Student: The target is an ester cyclase from Actinotalea, possibly just one domain of it.

Target sequence: MAEATSHSHALYRRWLEELWNGTPEAAHELVTEDFAGYWPDRTVRGPAELAEVVAQTQQMFTDLTFALAVGPVVEGDLVAGRWIGSGASPEGAVRFAGNDLVRVRDGRIVEYWVGTVTLG

Starting binder: RRVRFIFNFPFGFVIELFLNDDDDDDDYIRLTPMRGRAPVSAEDVEEALEALEDLLENGDLSELTRRFFRGLYYYLRSLYRYLRRRAQ

Modelled complex:
Amino acid sequence: MAEATSHSHALYRRWLEELWNGTPEAAHELVTEDFAGYWPDRTVRGPAELAEVVAQTQQMFTDLTFALAVGPVVEGDLVAGRWIGSGASPEGAVRFAGNDLVRVRDGRIVEYWVGTVTLG
Amino acid sequence: RRVRFIFNFPFGFVIELFLNDDDDDDDYIRLTPMRGRAPVSAEDVEEALEALEDLLENGDLSELTRRFFRGLYYYLRSLYRYLRRRAQ
């Protein structure tokens, strides 16, 4: 119980640090082959599509950084966390936030739900 | 001709593209806080893709703007595929 919870905490931190703050290729190690990610207006399926979205985002915004702001909190196979993101665009600095819910299966992320908002 | 394309980017802001290929106005992008829902059709995305492709091939873009437009182009291609599959 405590070790599974600790693993889920670590897995969520790796989602931010190794994938979003790191390299798109980390998607293949962090999520399951049947991964489903639910953003407000689209679904992303599988590690390859997730890697594409990460790469596209990193291409669009320079100095892109995601920082954990609240959590993570673990209950059963679910992890909840909140992050603050920032970066630079052709129009200047951007800031945004996301509230994540993640489902873990066999030490990898199988489902992801996020609500996002711009900060300004 | 001016094209205004609006969609909810996954990070909670609205991206407005002011794409004007055939007169005096500069093309530019505006990122604004989301103030409401901006539903997106596959047809809207296709129009934006065509305009972005032209800008990337023929436009006089700064390196920063070119990088942004290229990332956005590939993001919208992925979104287009998603929207078509959802519509069946």

Tutor: None of these binders has been made or assayed, so every structure and binding effect here is a prediction.

Student: The first candidate is Y28F, in a binder loop where the tyrosine makes no lasting target contact. What happens?

Tutor: Predicted binding is essentially unchanged. Phenylalanine makes no lasting contact either, so the hydroxyl seems unimportant. The starting design remains the baseline.

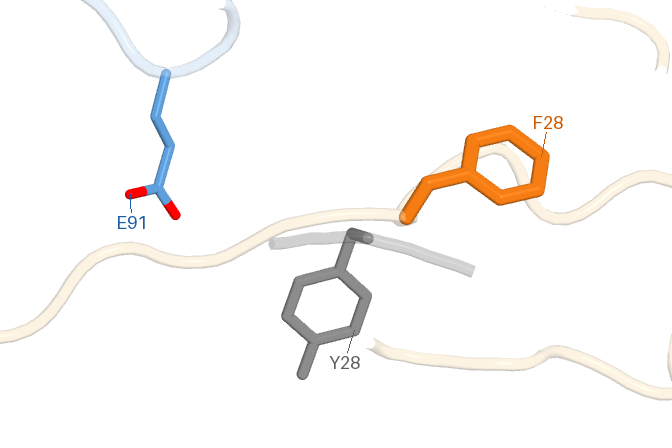
Y28F near target E91, with the old side chain gray, the new one orange and target residues blue. The close-ups each come from a single predicted structure, whose polar contacts are dashed; the text follows the consensus of the predictions, so the two can differ.

Student: What about Y82D? This tyrosine, in the binder's second helix, lies against target R42 and T43.

Tutor: It ranks level and is not kept. Aspartate only grazes those residues, suggesting the ring is dispensable.

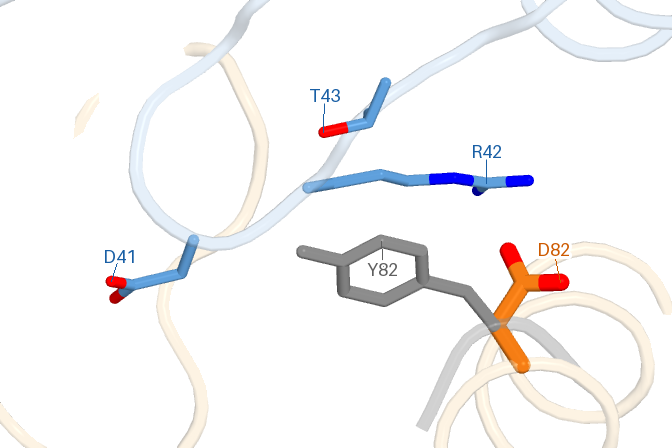
Y82D with target D41, R42 and T43.

Student: In that helix, F68 contacts target M60, F61 and P90, L72 contacts M60, and Y74 contacts Q56, including a backbone hydrogen bond. How do F68Y, L72E and Y74F do together?

Tutor: They underperform badly in silico, with no reliable binding arrangement. A hydroxyl and a charge may suit that hydrophobic patch poorly, but the substitutions cannot be separated.

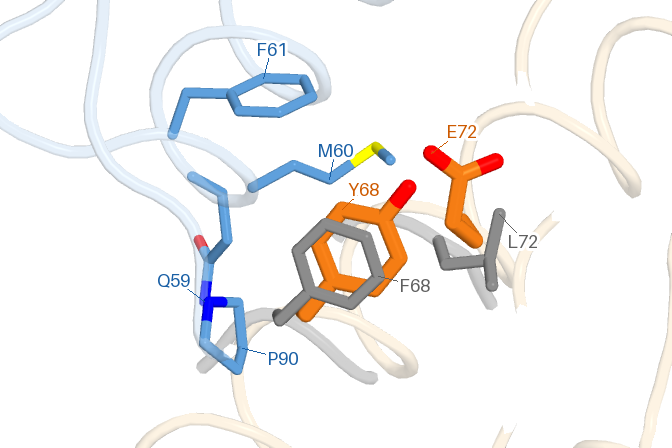
F68Y and L72E overlaid on the baseline's pose, with target Q59, M60, F61 and P90.

Student: And Y75A, where the helix's tyrosine rests on target R42 and Q56?

Tutor: Predicted binding is weaker. Alanine reaches only Q56, and binder F9 shifts from target M60 and F61 toward W39 and R42. The ring probably fills space beside R42 that a methyl group cannot.

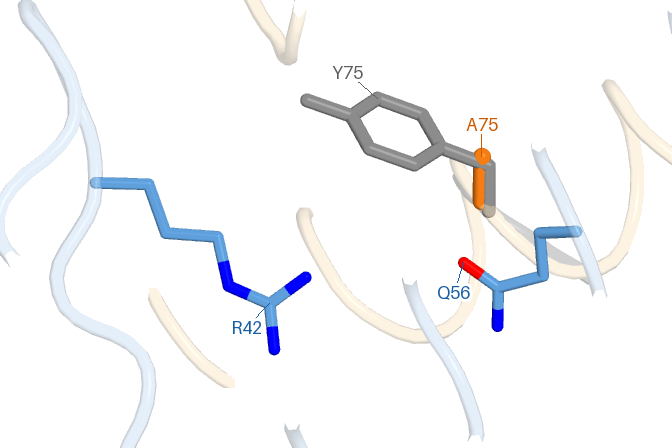
Y75A with target R42 and Q56.

Student: F13, on the binder's second strand, meets target F61, F96 and T118. What does F13L do?

Tutor: The ranking barely moves, and the baseline stays. Leucine keeps the same partners, so aromaticity appears unnecessary here.

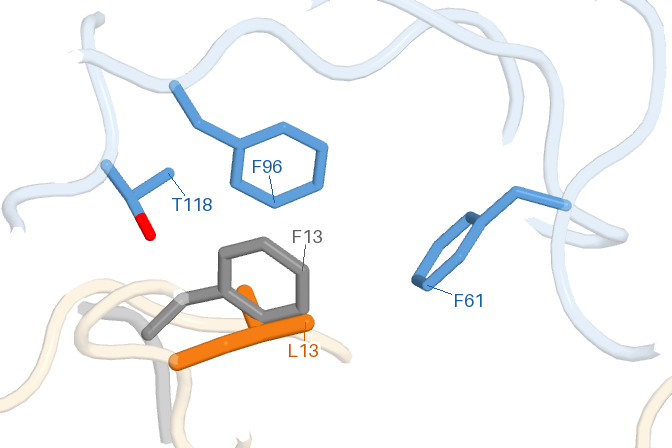
F13L with target F61, F96 and T118.

Student: How about Y74M, replacing the tyrosine that touches and hydrogen-bonds to target Q56?

Tutor: It performs comparably in silico and is not adopted. Methionine still touches Q56 without the backbone hydrogen bond, which suggests a tolerant position.

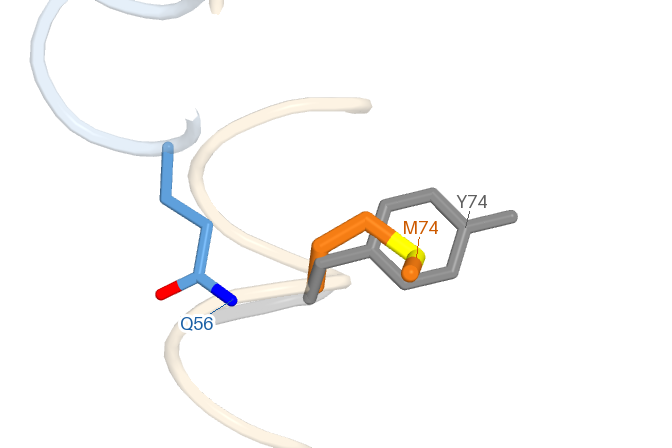
Y74M with target Q56.

Student: Next come F13I, S41T, L64E and L79Y. F13 meets target F61, F96 and T118, and loop residue S41 has no steady partner. In the helix, L64 touches target P90 and L79 touches R42.

Tutor: This candidate outperforms the baseline in silico and replaces it. I13 retains only F96, T41 stays clear, and E64 and Y79 keep their predecessors' partners. Binder G12 gains a backbone hydrogen bond to target T118, but that also appears in candidates that rank level, so the contacts leave the gain unexplained.

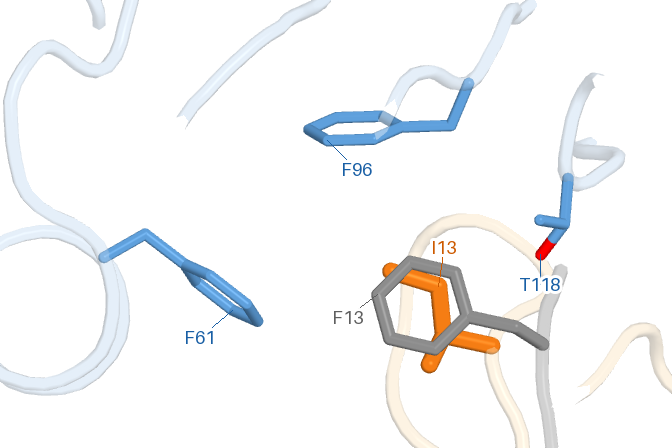
F13I with target F61, F96 and T118.

Student: What about G12Q? That loop glycine makes backbone hydrogen bonds to target T116 and T118.

Tutor: It is expected to hurt. Glutamine reaches target P40 and keeps the T118 bond but loses the one to T116, while binder F11 slips off target T57 and W83. A side chain here probably distorts the turn that seats F11.

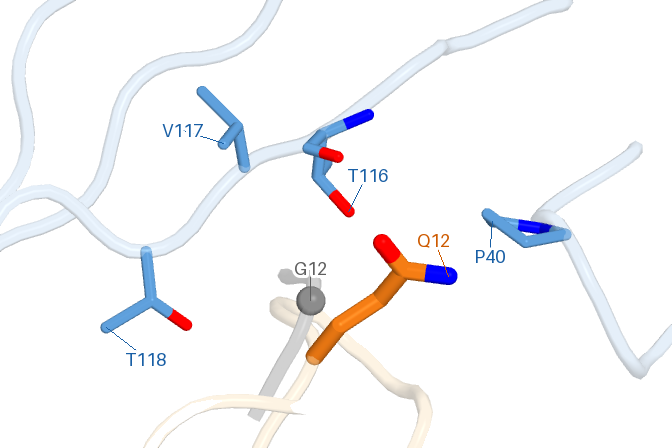
G12Q with target P40, T116, V117 and T118.

Student: Now L31S, R67Y and F68S. L31, on the third strand, skims target F61, S89 and V94. R67 rests on Q59 and hydrogen-bonds to the Q58 and Q59 backbone, while F68 covers M60, F61 and P90.

Tutor: The combination ranks far worse and has no dependable placement on the target. Small polar serines plausibly strip away hydrophobic packing, though losing the arginine could also matter.

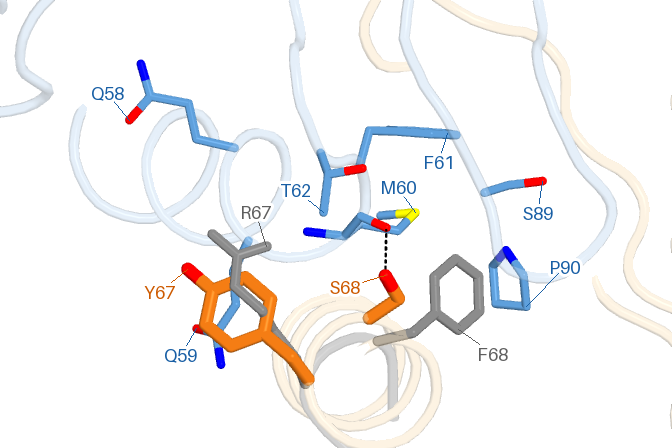
F68S and R67Y with target Q58, Q59, M60, F61, T62, S89 and P90.

Student: And T65E, where the helix's threonine just brushes target P90?

Tutor: Predicted binding holds steady, so the baseline stands. The longer glutamate sits more fully against P90, with no apparent benefit.

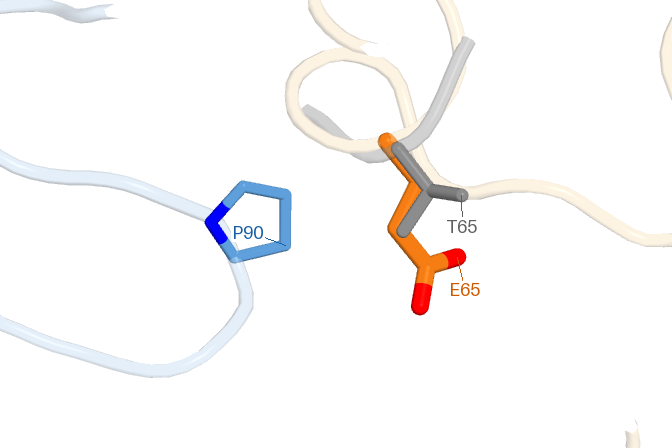
T65E with target P90.

Student: On the third strand, I29 lightly touches target P90 and E91. What does I29V do?

Tutor: It ranks about the same and is left behind. Valine grazes only E91, so the missing methyl group probably contributes little.

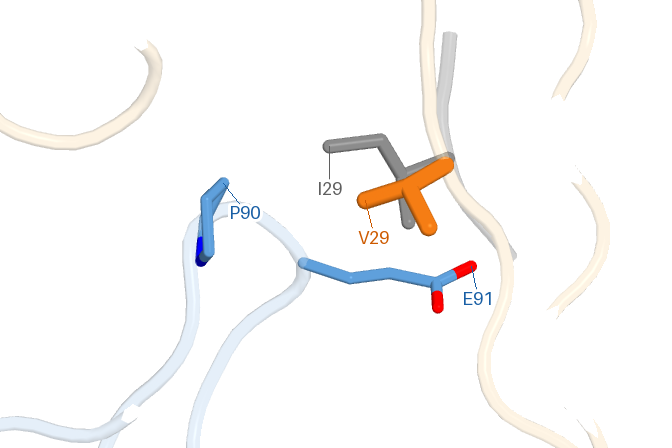
I29V with target P90 and E91.

Student: What about F68L alone, at the phenylalanine covering target M60, F61 and P90?

Tutor: Predicted binding is much weaker, and no convincing complex emerges. Leucine is hydrophobic too, so the ring's size and flat shape seem essential. Losing F68 could be enough to explain both earlier combinations that replace it.

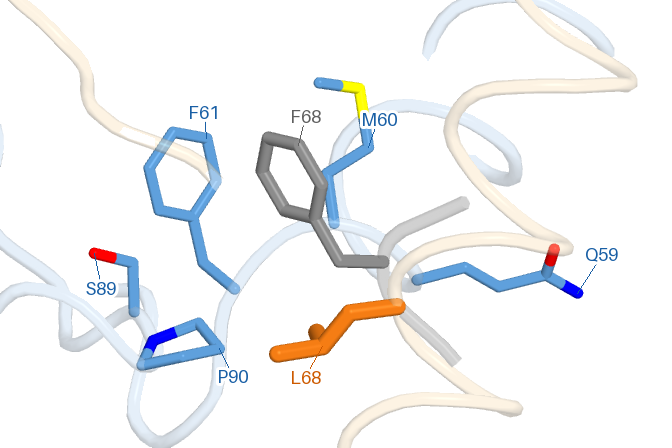
F68L with target Q59, M60, F61, S89 and P90.

Student: P10 sits on the binder's first strand, against target W39. How does P10L fare?

Tutor: It is expected to help and becomes the baseline. Leucine keeps W39 and adds target R42 and V53, probably filling space that compact proline leaves empty. The gain comes despite binder R85 moving near the like-charged target R42 and R45.

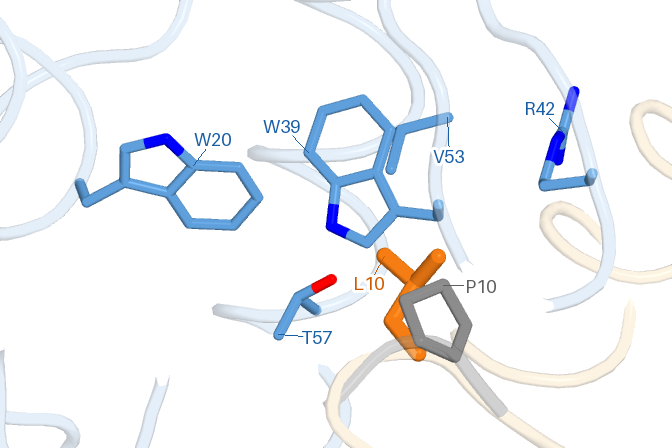
P10L with target W20, W39, R42, V53 and T57.

Student: Then V14R, I29L and Y74N? V14, on the second strand, has no steady partner. I29 now rests on target P90 and E91, and Y74 contacts Q56.

Tutor: Together they rank better, and all are carried forward. R14 stays clear of the target, L29 keeps P90 and E91, and N74 keeps Q56 and the backbone hydrogen bond. Binder L31 settles against target F61, and binder M34 against P40. That extra packing may help, but no single substitution can take the credit.

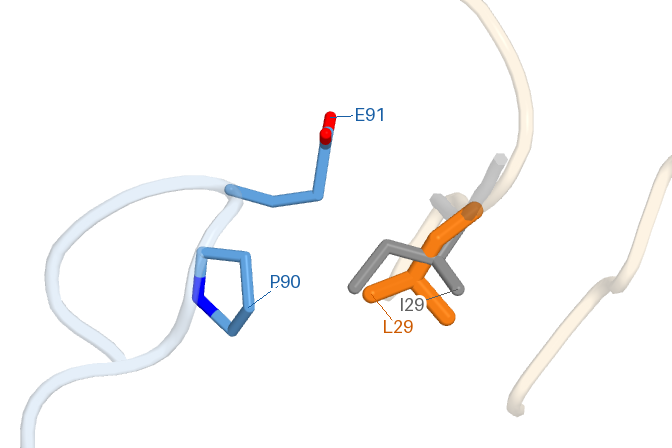
I29L with target P90 and E91.

Student: What of R1G, F7M and T32R? Terminal R1 and first-strand F7 lack lasting contacts, while third-strand T32 skims target T118.

Tutor: They make little difference in silico and are not retained. G1 and M7 remain unengaged and R32 only skims T118, consistent with peripheral positions.

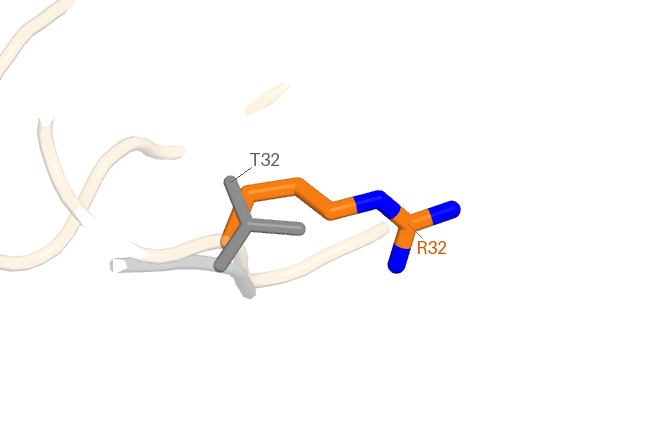
Close-up of T32R, with no target residue near enough to be drawn.

Student: How does Y82D do on this baseline, where the tyrosine still lies on target R42 and T43?

Tutor: It ranks level again, so tyrosine stays. Aspartate now forms a salt bridge with R42 and a hydrogen bond to the T43 backbone. These may simply compensate for the lost ring and the cost of shedding water.

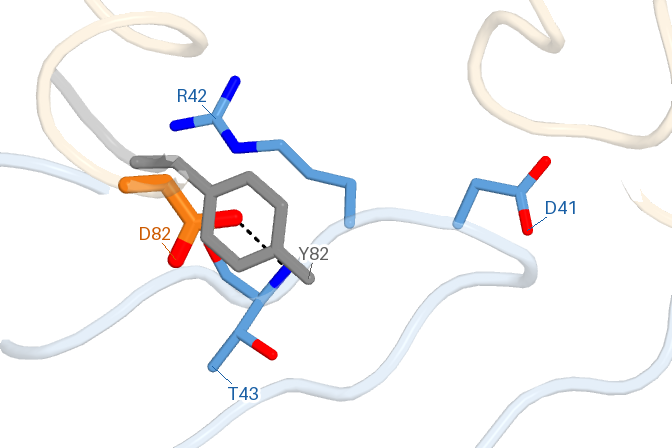
Y82D with target D41, R42 and T43.

Student: Consider I13M, I15F, R67G and R85P. I13 touches target F96 and makes a backbone hydrogen bond to T118, and I15 grazes M60. R67 grips the Q58 and Q59 backbone, while R85 pairs with E49 near R42 and R45.

Tutor: Predicted binding is far weaker. M13 reaches target F61, V94 and F96, and F15 rests on M60, but the hydrogen bonds from positions 13 and 67 disappear, as does the E49 salt bridge. Glycine and proline could also destabilize the helix. Which change matters most is unresolved.

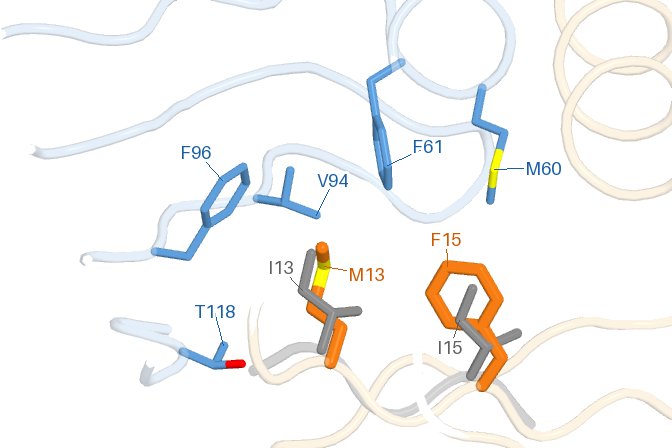
I13M and I15F with target M60, F61, V94, F96 and T118.

Student: And P33N, T65W, G71Y and S78Y? Third-strand P33 touches target T118. In the helix, T65 brushes P90, G71 skims Q56, Q59 and M60, and S78 hydrogen-bonds to R42.

Tutor: This candidate underperforms by a wide margin, and its position on the target is uncertain. Large rings replacing small residues may crowd the helix away, though none is examined alone.

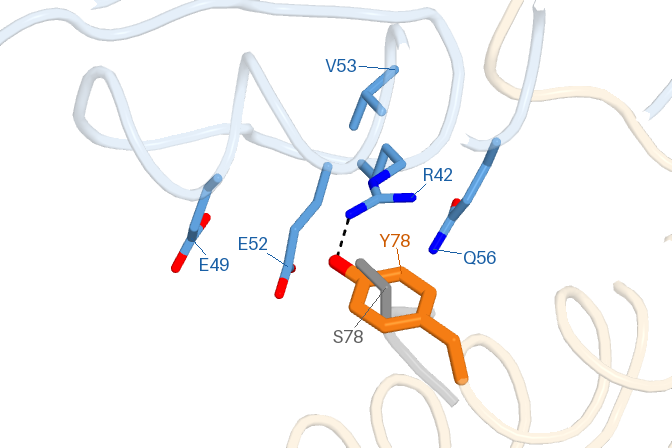
S78Y with target R42, E49, E52, V53 and Q56.

Student: What about L72K, Y75W and Y82W? L72 contacts target M60, Y75 contacts R42 and Q56, and Y82 contacts R42 and T43.

Tutor: They are expected to hurt greatly, leaving no trustworthy bound structure. Lysine brings charge to a hydrophobic contact and the tryptophans may be too bulky, but either explanation is tentative.

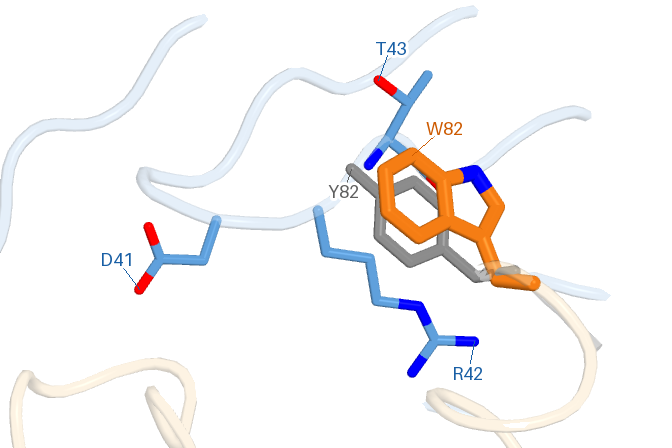
Y82W with target D41, R42 and T43.

Student: Which design comes out best overall?

Tutor: The one carrying P10L, F13I, V14R, I29L, S41T, L64E, Y74N and L79Y. It ranks far better than the start, with a confidently predicted interface.

Final sequence: RRVRFIFNFLFGIRIELFLNDDDDDDDYLRLTPMRGRAPVTAEDVEEALEALEDLLENGDLSEETRRFFRGLYNYLRSYYRYLRRRAQ

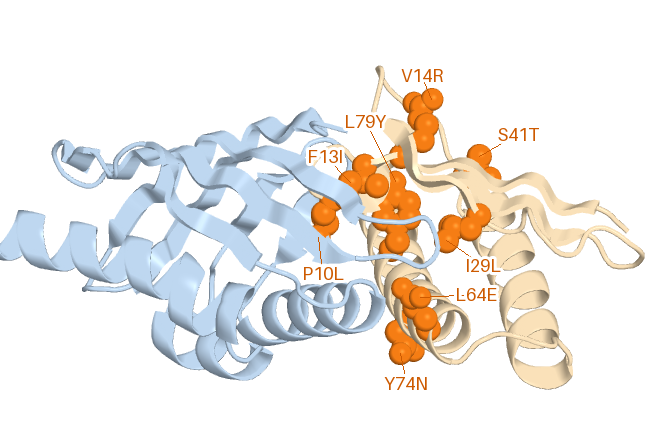
The final complex, with the target pale blue, the binder pale orange and side chains that differ from the start as orange spheres.

Student: So what does this target want from a binder?

Tutor: The predictions favor hydrophobic packing in two areas. In one, binder F11 sits among target W20, W39, F66, W83 and F96, although that phenylalanine is never varied. Beside it, leucine at 10 reaches target W39, R42 and V53, and glycine at 12 allows backbone bonds to T116 and T118. In the other, target M60, F61 and P90 call for phenylalanine at binder position 68, with F9 and L72 alongside. Further along the helix, tyrosine at 75 is preferred over alanine against target R42 and Q56.

Binder position 13 accepts several hydrophobic side chains, while 74 and 82 tolerate some polar ones. The clearest things to avoid are replacing F68, cutting back Y75 and adding a side chain at G12. Evidence from combined substitutions also cautions against charge at 72, losing R67, bulky rings at 71 or 78, and proline within the helix.